The target is a DUF3168 domain-containing protein from Sinorhizobium.

Target sequence: MEEAITALLSGVAGGRRFWTRAPQKQADGSAMPRPYVVLFRIDGVPSYHYRGRDLISSRIQANCYSDTFTSAKQTARALIAAVEGHSAGIIQGIFIEDAGRDVTASDPGEVTPLFAIAVEFTVIHSA

Starting binder: SISELPAANQRQIAKMGRQMRARHRAGILKDKSGRPISDAEFQRLLAHVLGRRIRNDLRRYRAAQ

This is the structural model for those sequences.
Amino acid sequence: MEEAITALLSGVAGGRRFWTRAPQKQADGSAMPRPYVVLFRIDGVPSYHYRGRDLISSRIQANCYSDTFTSAKQTARALIAAVEGHSAGIIQGIFIEDAGRDVTASDPGEVTPLFAIAVEFTVIHSA
Amino acid sequence: SISELPAANQRQIAKMGRQMRARHRAGILKDKSGRPISDAEFQRLLAHVLGRRIRNDLRRYRAAQ
């Protein structure tokens, strides 16, 4: 499932999408460009157990990071457009649960925060 | 209960339910044999997914109060 989502997001954030953790630097040693997306599989418990037990409901959080709130929000909208309603291969459906929540982690007084918008969606897929 | 949530959350949950029902009507949700899942199987799937969404939304809403 993760590989299919990664492929689906190839056009989002210049293709800078990472599971669990983004690298701090690119392969050439330069800083990671903005925007970029970090994905987490929050809940992969099988949602259904009738004779087709290979249907799984997985919940994904995608944090869209950028240097400005506007850019982070635009990245989140592009991500939603890429995944919402998708059905191909092992993915049978993607449903948006949260279209964007400001999760920017800054202390008061920070000069240059990294803005973060969290999108949450459910993926119905086979094993 | 879903009625405790803000109206925007309730609308998003209803939209998710409509989208899932549309997928089921189109026969897109399939078992491992490639057959569309039954109505009973779909209702259990729907209840699980929406129930999880409602519980999560309530948890966040209550934490923000």

Every structure and binding outcome here is a prediction from a modelled interface, not a measurement.

What impact does R to M at binder position 60 have on binding strength?

Prediction: Binding strength decreases. In helix 2, R60 forms a salt bridge with target E120, which methionine cannot make. M60 has no reliably modelled placement, so that explanation is tentative. The starting binder remains the reference, the best design so far.

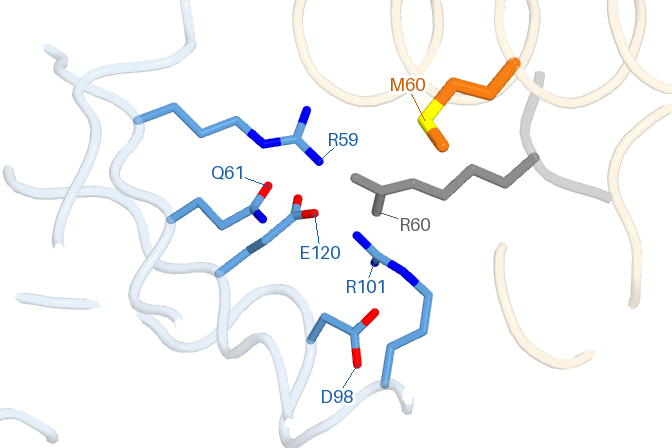
R to M at position 60 near target R59, R101 and E120, with the old side chain gray, the new one orange and target residues blue. Here and below, any dashes link polar atoms that lie close in one sampled model; only those that persist from model to model count as bonds in the text.

True or false: N to R at binder position 56 strengthens binding?

Prediction: True, binding improves. In helix 2, N56 hydrogen-bonds to target R59. Arginine instead makes salt bridges with target E97 and E120 and hydrogen-bonds to the E97 backbone, apparently outweighing repulsion from target R59. The reference takes on this replacement.

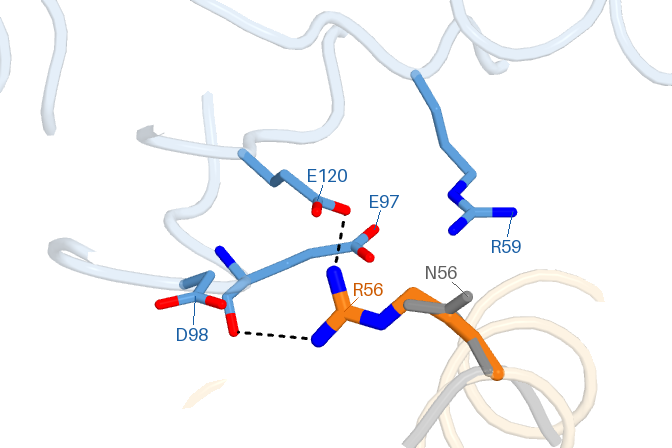
N to R at position 56, with target R59, E97 and E120.

Would a variant with K to R at binder position 30 outperform the reference?

Prediction: No, the two would roughly tie. Either loop residue hydrogen-bonds to target Q92 through its own backbone, so the side chain probably matters little. K30 stays.

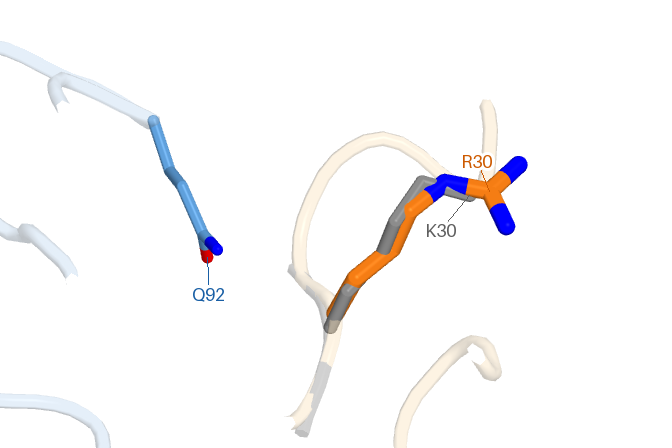
K to R at position 30, beside target Q92.

How would I to K at binder position 28 change engagement with the target?

Prediction: It leaves engagement about the same. Loop residue I28 rests against target Q92, whereas lysine only grazes it, and binder R23 stops packing against target G85. These contacts seem to contribute little, and I28 stays.

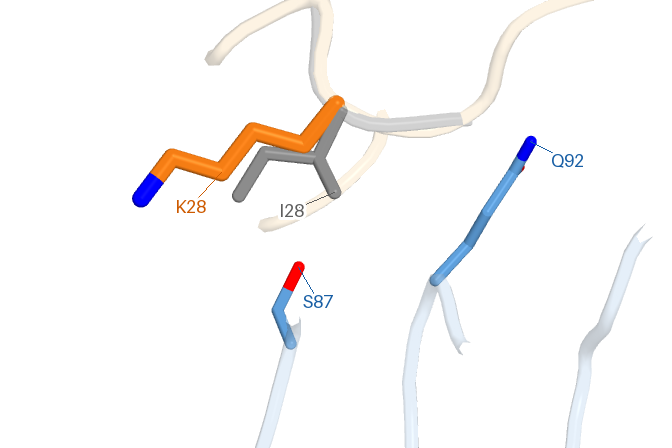
I to K at position 28, with target S87 and Q92.

Before R to F at binder position 23 goes on the order sheet, does it hurt binding?

Prediction: No, it helps greatly. In helix 1, R23 hydrogen-bonds to the backbone of target G85 and lies against G85 and F95. Phenylalanine gives up the bond but extends the packing to target G93, while binder I28 loses contact with target Q92. A flat, nonpolar ring likely suits this patch of glycines beside an aromatic side chain. F23 joins the reference.

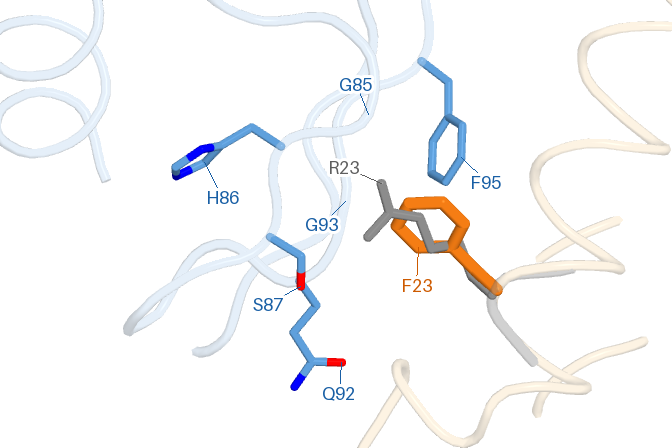
R to F at position 23, with target G85, G93 and F95.

What does R to H at binder position 60 do to binding strength?

Prediction: Binding strength decreases sharply. In the current reference, R60 forms salt bridges with target D98 and E120. The shorter, mostly neutral histidine loses them and only brushes target R101. Bridges from binder R52 to target D43 and binder R56 to target E97 also disappear, and a new one from binder K15 to target E84 apparently cannot compensate. R60 stays.

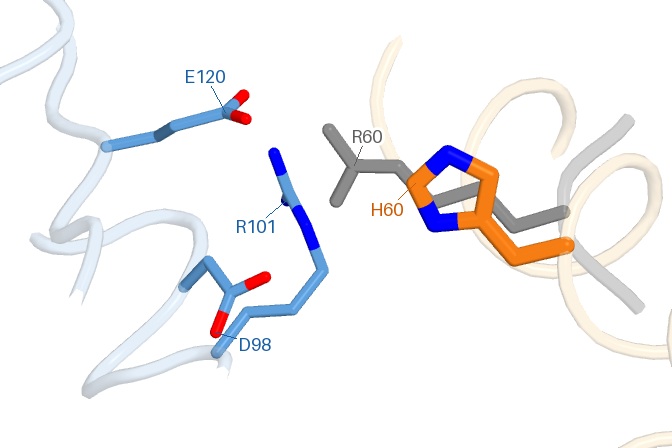
R to H at position 60, with target D98, R101 and E120.

True or false: K to T at binder position 30 strengthens binding?

Prediction: False; binding is essentially unchanged. Threonine keeps the backbone bond to target Q92 and adds a side-chain bond to it. Binder E41 and F42 gain backbone hydrogen bonds to target Y50, while binder L29 loses its packing against Q92. The extra bonds bring no clear benefit, so K30 stays.

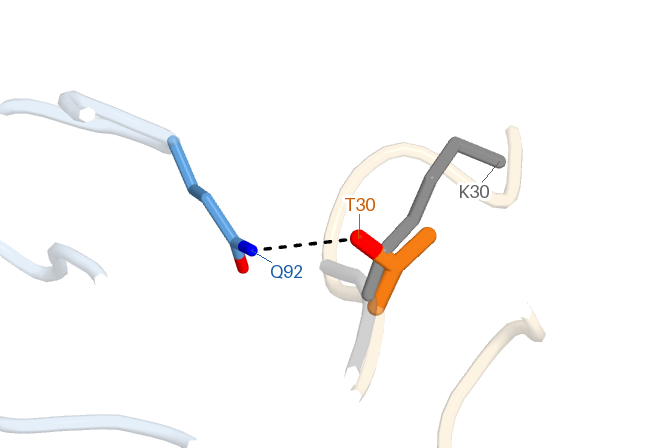
K to T at position 30, beside target Q92.

Would R to M at binder position 60, now alongside F23 and R56, outperform the reference?

Prediction: No, it would underperform. Methionine lies against target R101 but forfeits the salt bridges to target D98 and E120, the likely cause of the drop. Binder R56 switches its bridge from target E97 to D98 and nears the positive R101, while binder K15 pairs with target E84. The reference keeps R60.

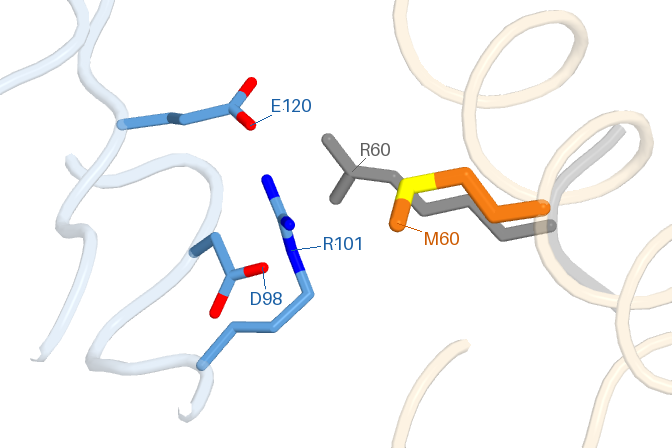
R to M at position 60, with target D98, R101 and E120.

How would R to K at binder position 53 change engagement with the target?

Prediction: It strengthens engagement. Both residues pack against target E97 from helix 2 and hydrogen-bond to its backbone, so the local contacts do not explain the gain. It may come from helix 1, where binder Q12 now bonds to the backbone of target I96 and binder K15 forms a salt bridge with target E84. K53 is carried forward.

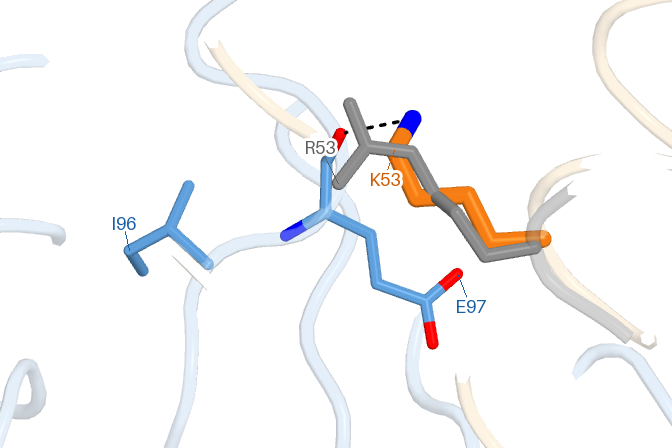
R to K at position 53, with target I96 and E97.

If V to Q at binder position 49 goes into an order, does binding suffer?

Prediction: Yes, it suffers badly. V49, in helix 2, packs against target T122. Glutamine instead hydrogen-bonds to target S57 and T122, while binder R52 loses its own bond to S57. Contacts from binder Q12 to target I96 and binder L45 to target Y48 also go. The longer, polar side chain may compete with R52 and unsettle a snug fit. V49 stays.

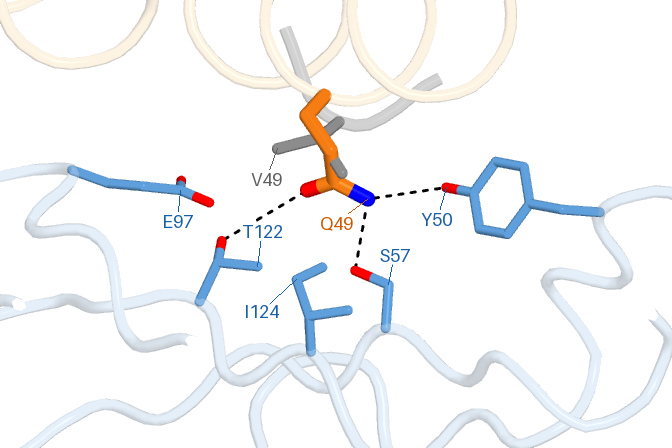
V to Q at position 49, with target S57, T122 and I124.

What impact does A to R at binder position 40 have on binding strength?

Prediction: Binding strength is essentially unaffected. Neither residue makes a lasting target contact from this spot in helix 2, which probably explains the tolerance. This step leaves the reference as it is.

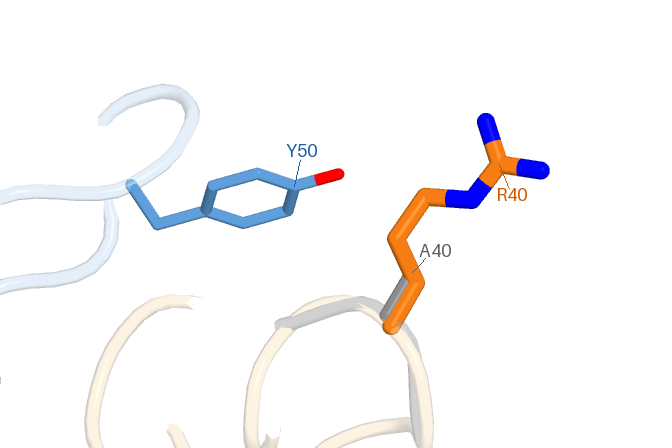
A to R at position 40, with target Y50.

True or false: K to V at binder position 30 strengthens binding?

Prediction: False; binding hardly changes. Valine preserves the backbone hydrogen bond to target Q92, although binder L29 no longer rests on that residue. The lysine's charge appears dispensable, but the replacement is not kept.

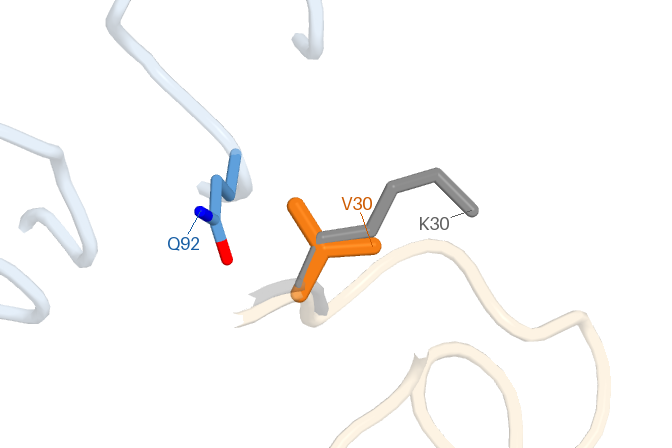
K to V at position 30, beside target Q92.

Would a variant with K to Q at binder position 30 beat the reference?

Prediction: No, they would be about level. Again the backbone bond to target Q92 survives and binder L29's packing is lost, consistent with a position that works through its main chain. K30 remains.

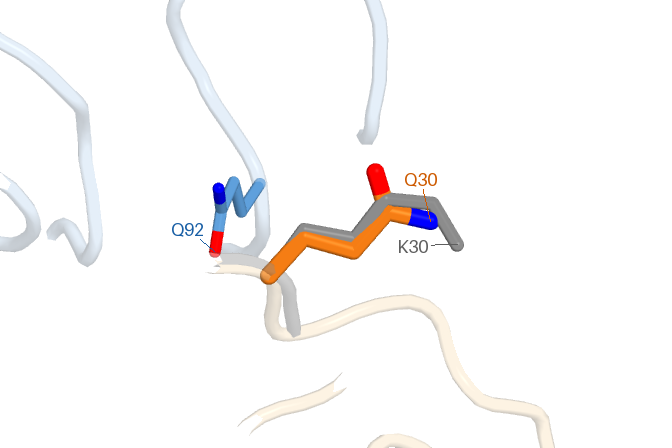
K to Q at position 30, beside target Q92.

How would K to R at binder position 32 alter engagement with the target?

Prediction: It leaves engagement much the same. Loop residue K32 touches target D54, and arginine adds a salt bridge to that contact. Competition from water may make such a bridge worth little. K32 stays.

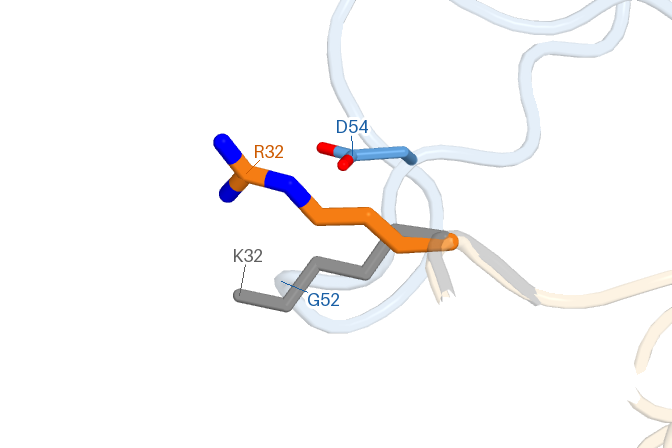
K to R at position 32, with target G52 and D54.

Before E to K at binder position 41 is ordered, does it hurt binding?

Prediction: No, it is essentially neutral. In helix 2, E41 packs against target R53 and forms a salt bridge with it. Lysine pairs with target D54 instead, and binder L45 loses contact with target Y48. The adjacent opposite charges on the target seem to offer either residue a partner. E41 stays.

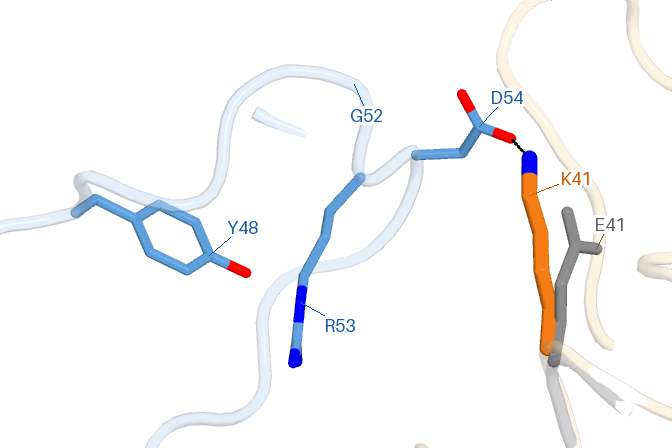
E to K at position 41, with target Y48, R53 and D54.

What does L to V at binder position 45 do to binding strength?

Prediction: Binding strength is about the same. L45, in helix 2, contacts target Y48 and I124, while the smaller valine reaches only Y48. A new hydrogen bond from binder H48 to the backbone of target S47 may offset the loss. The reference keeps L45.

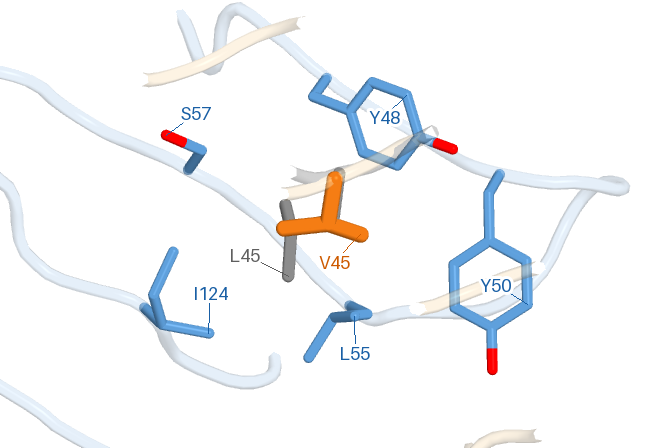
L to V at position 45, with target Y48, L55 and I124.

The best design overall combines N to R at position 56, R to F at position 23 and R to K at position 53. It is predicted to bind far better than the start, with a confidently modelled interface.

Final binder: SISELPAANQRQIAKMGRQMRAFHRAGILKDKSGRPISDAEFQRLLAHVLGRKIRRDLRRYRAAQ

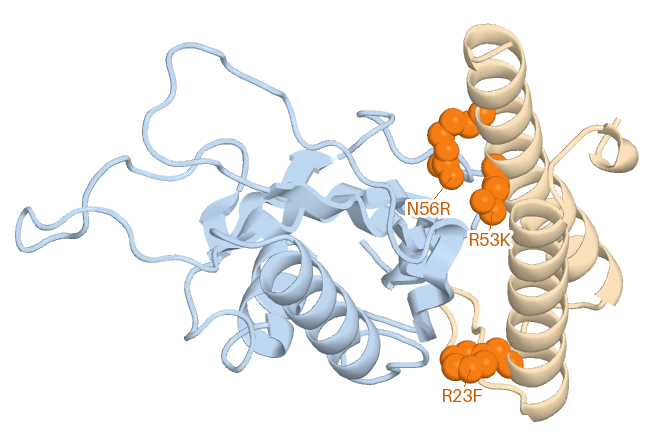
The final complex, with the target pale blue, the binder pale orange and side chains that differ from the start as orange spheres.

What does this target want from a binder?

The predictions favor nonpolar cover for target F95, supplied in helix 1 by M16, M20 and a phenylalanine at position 23 that also lies over target G85 and G93. In helix 2, they favor arginines at 56 and 60 that reach target E120, and lysine at 53 against target E97. They also favor a small nonpolar residue at binder position 49, beside the polar network linking binder R52 to target D43, S57 and T122.

Binder positions 28, 30, 32, 40, 41 and 45 tolerate the replacements tried, and an extra hydrogen bond or salt bridge there brings no clear predicted gain. The changes to avoid are trading the arginine at 60 for methionine or histidine, and putting polar glutamine in place of valine at 49.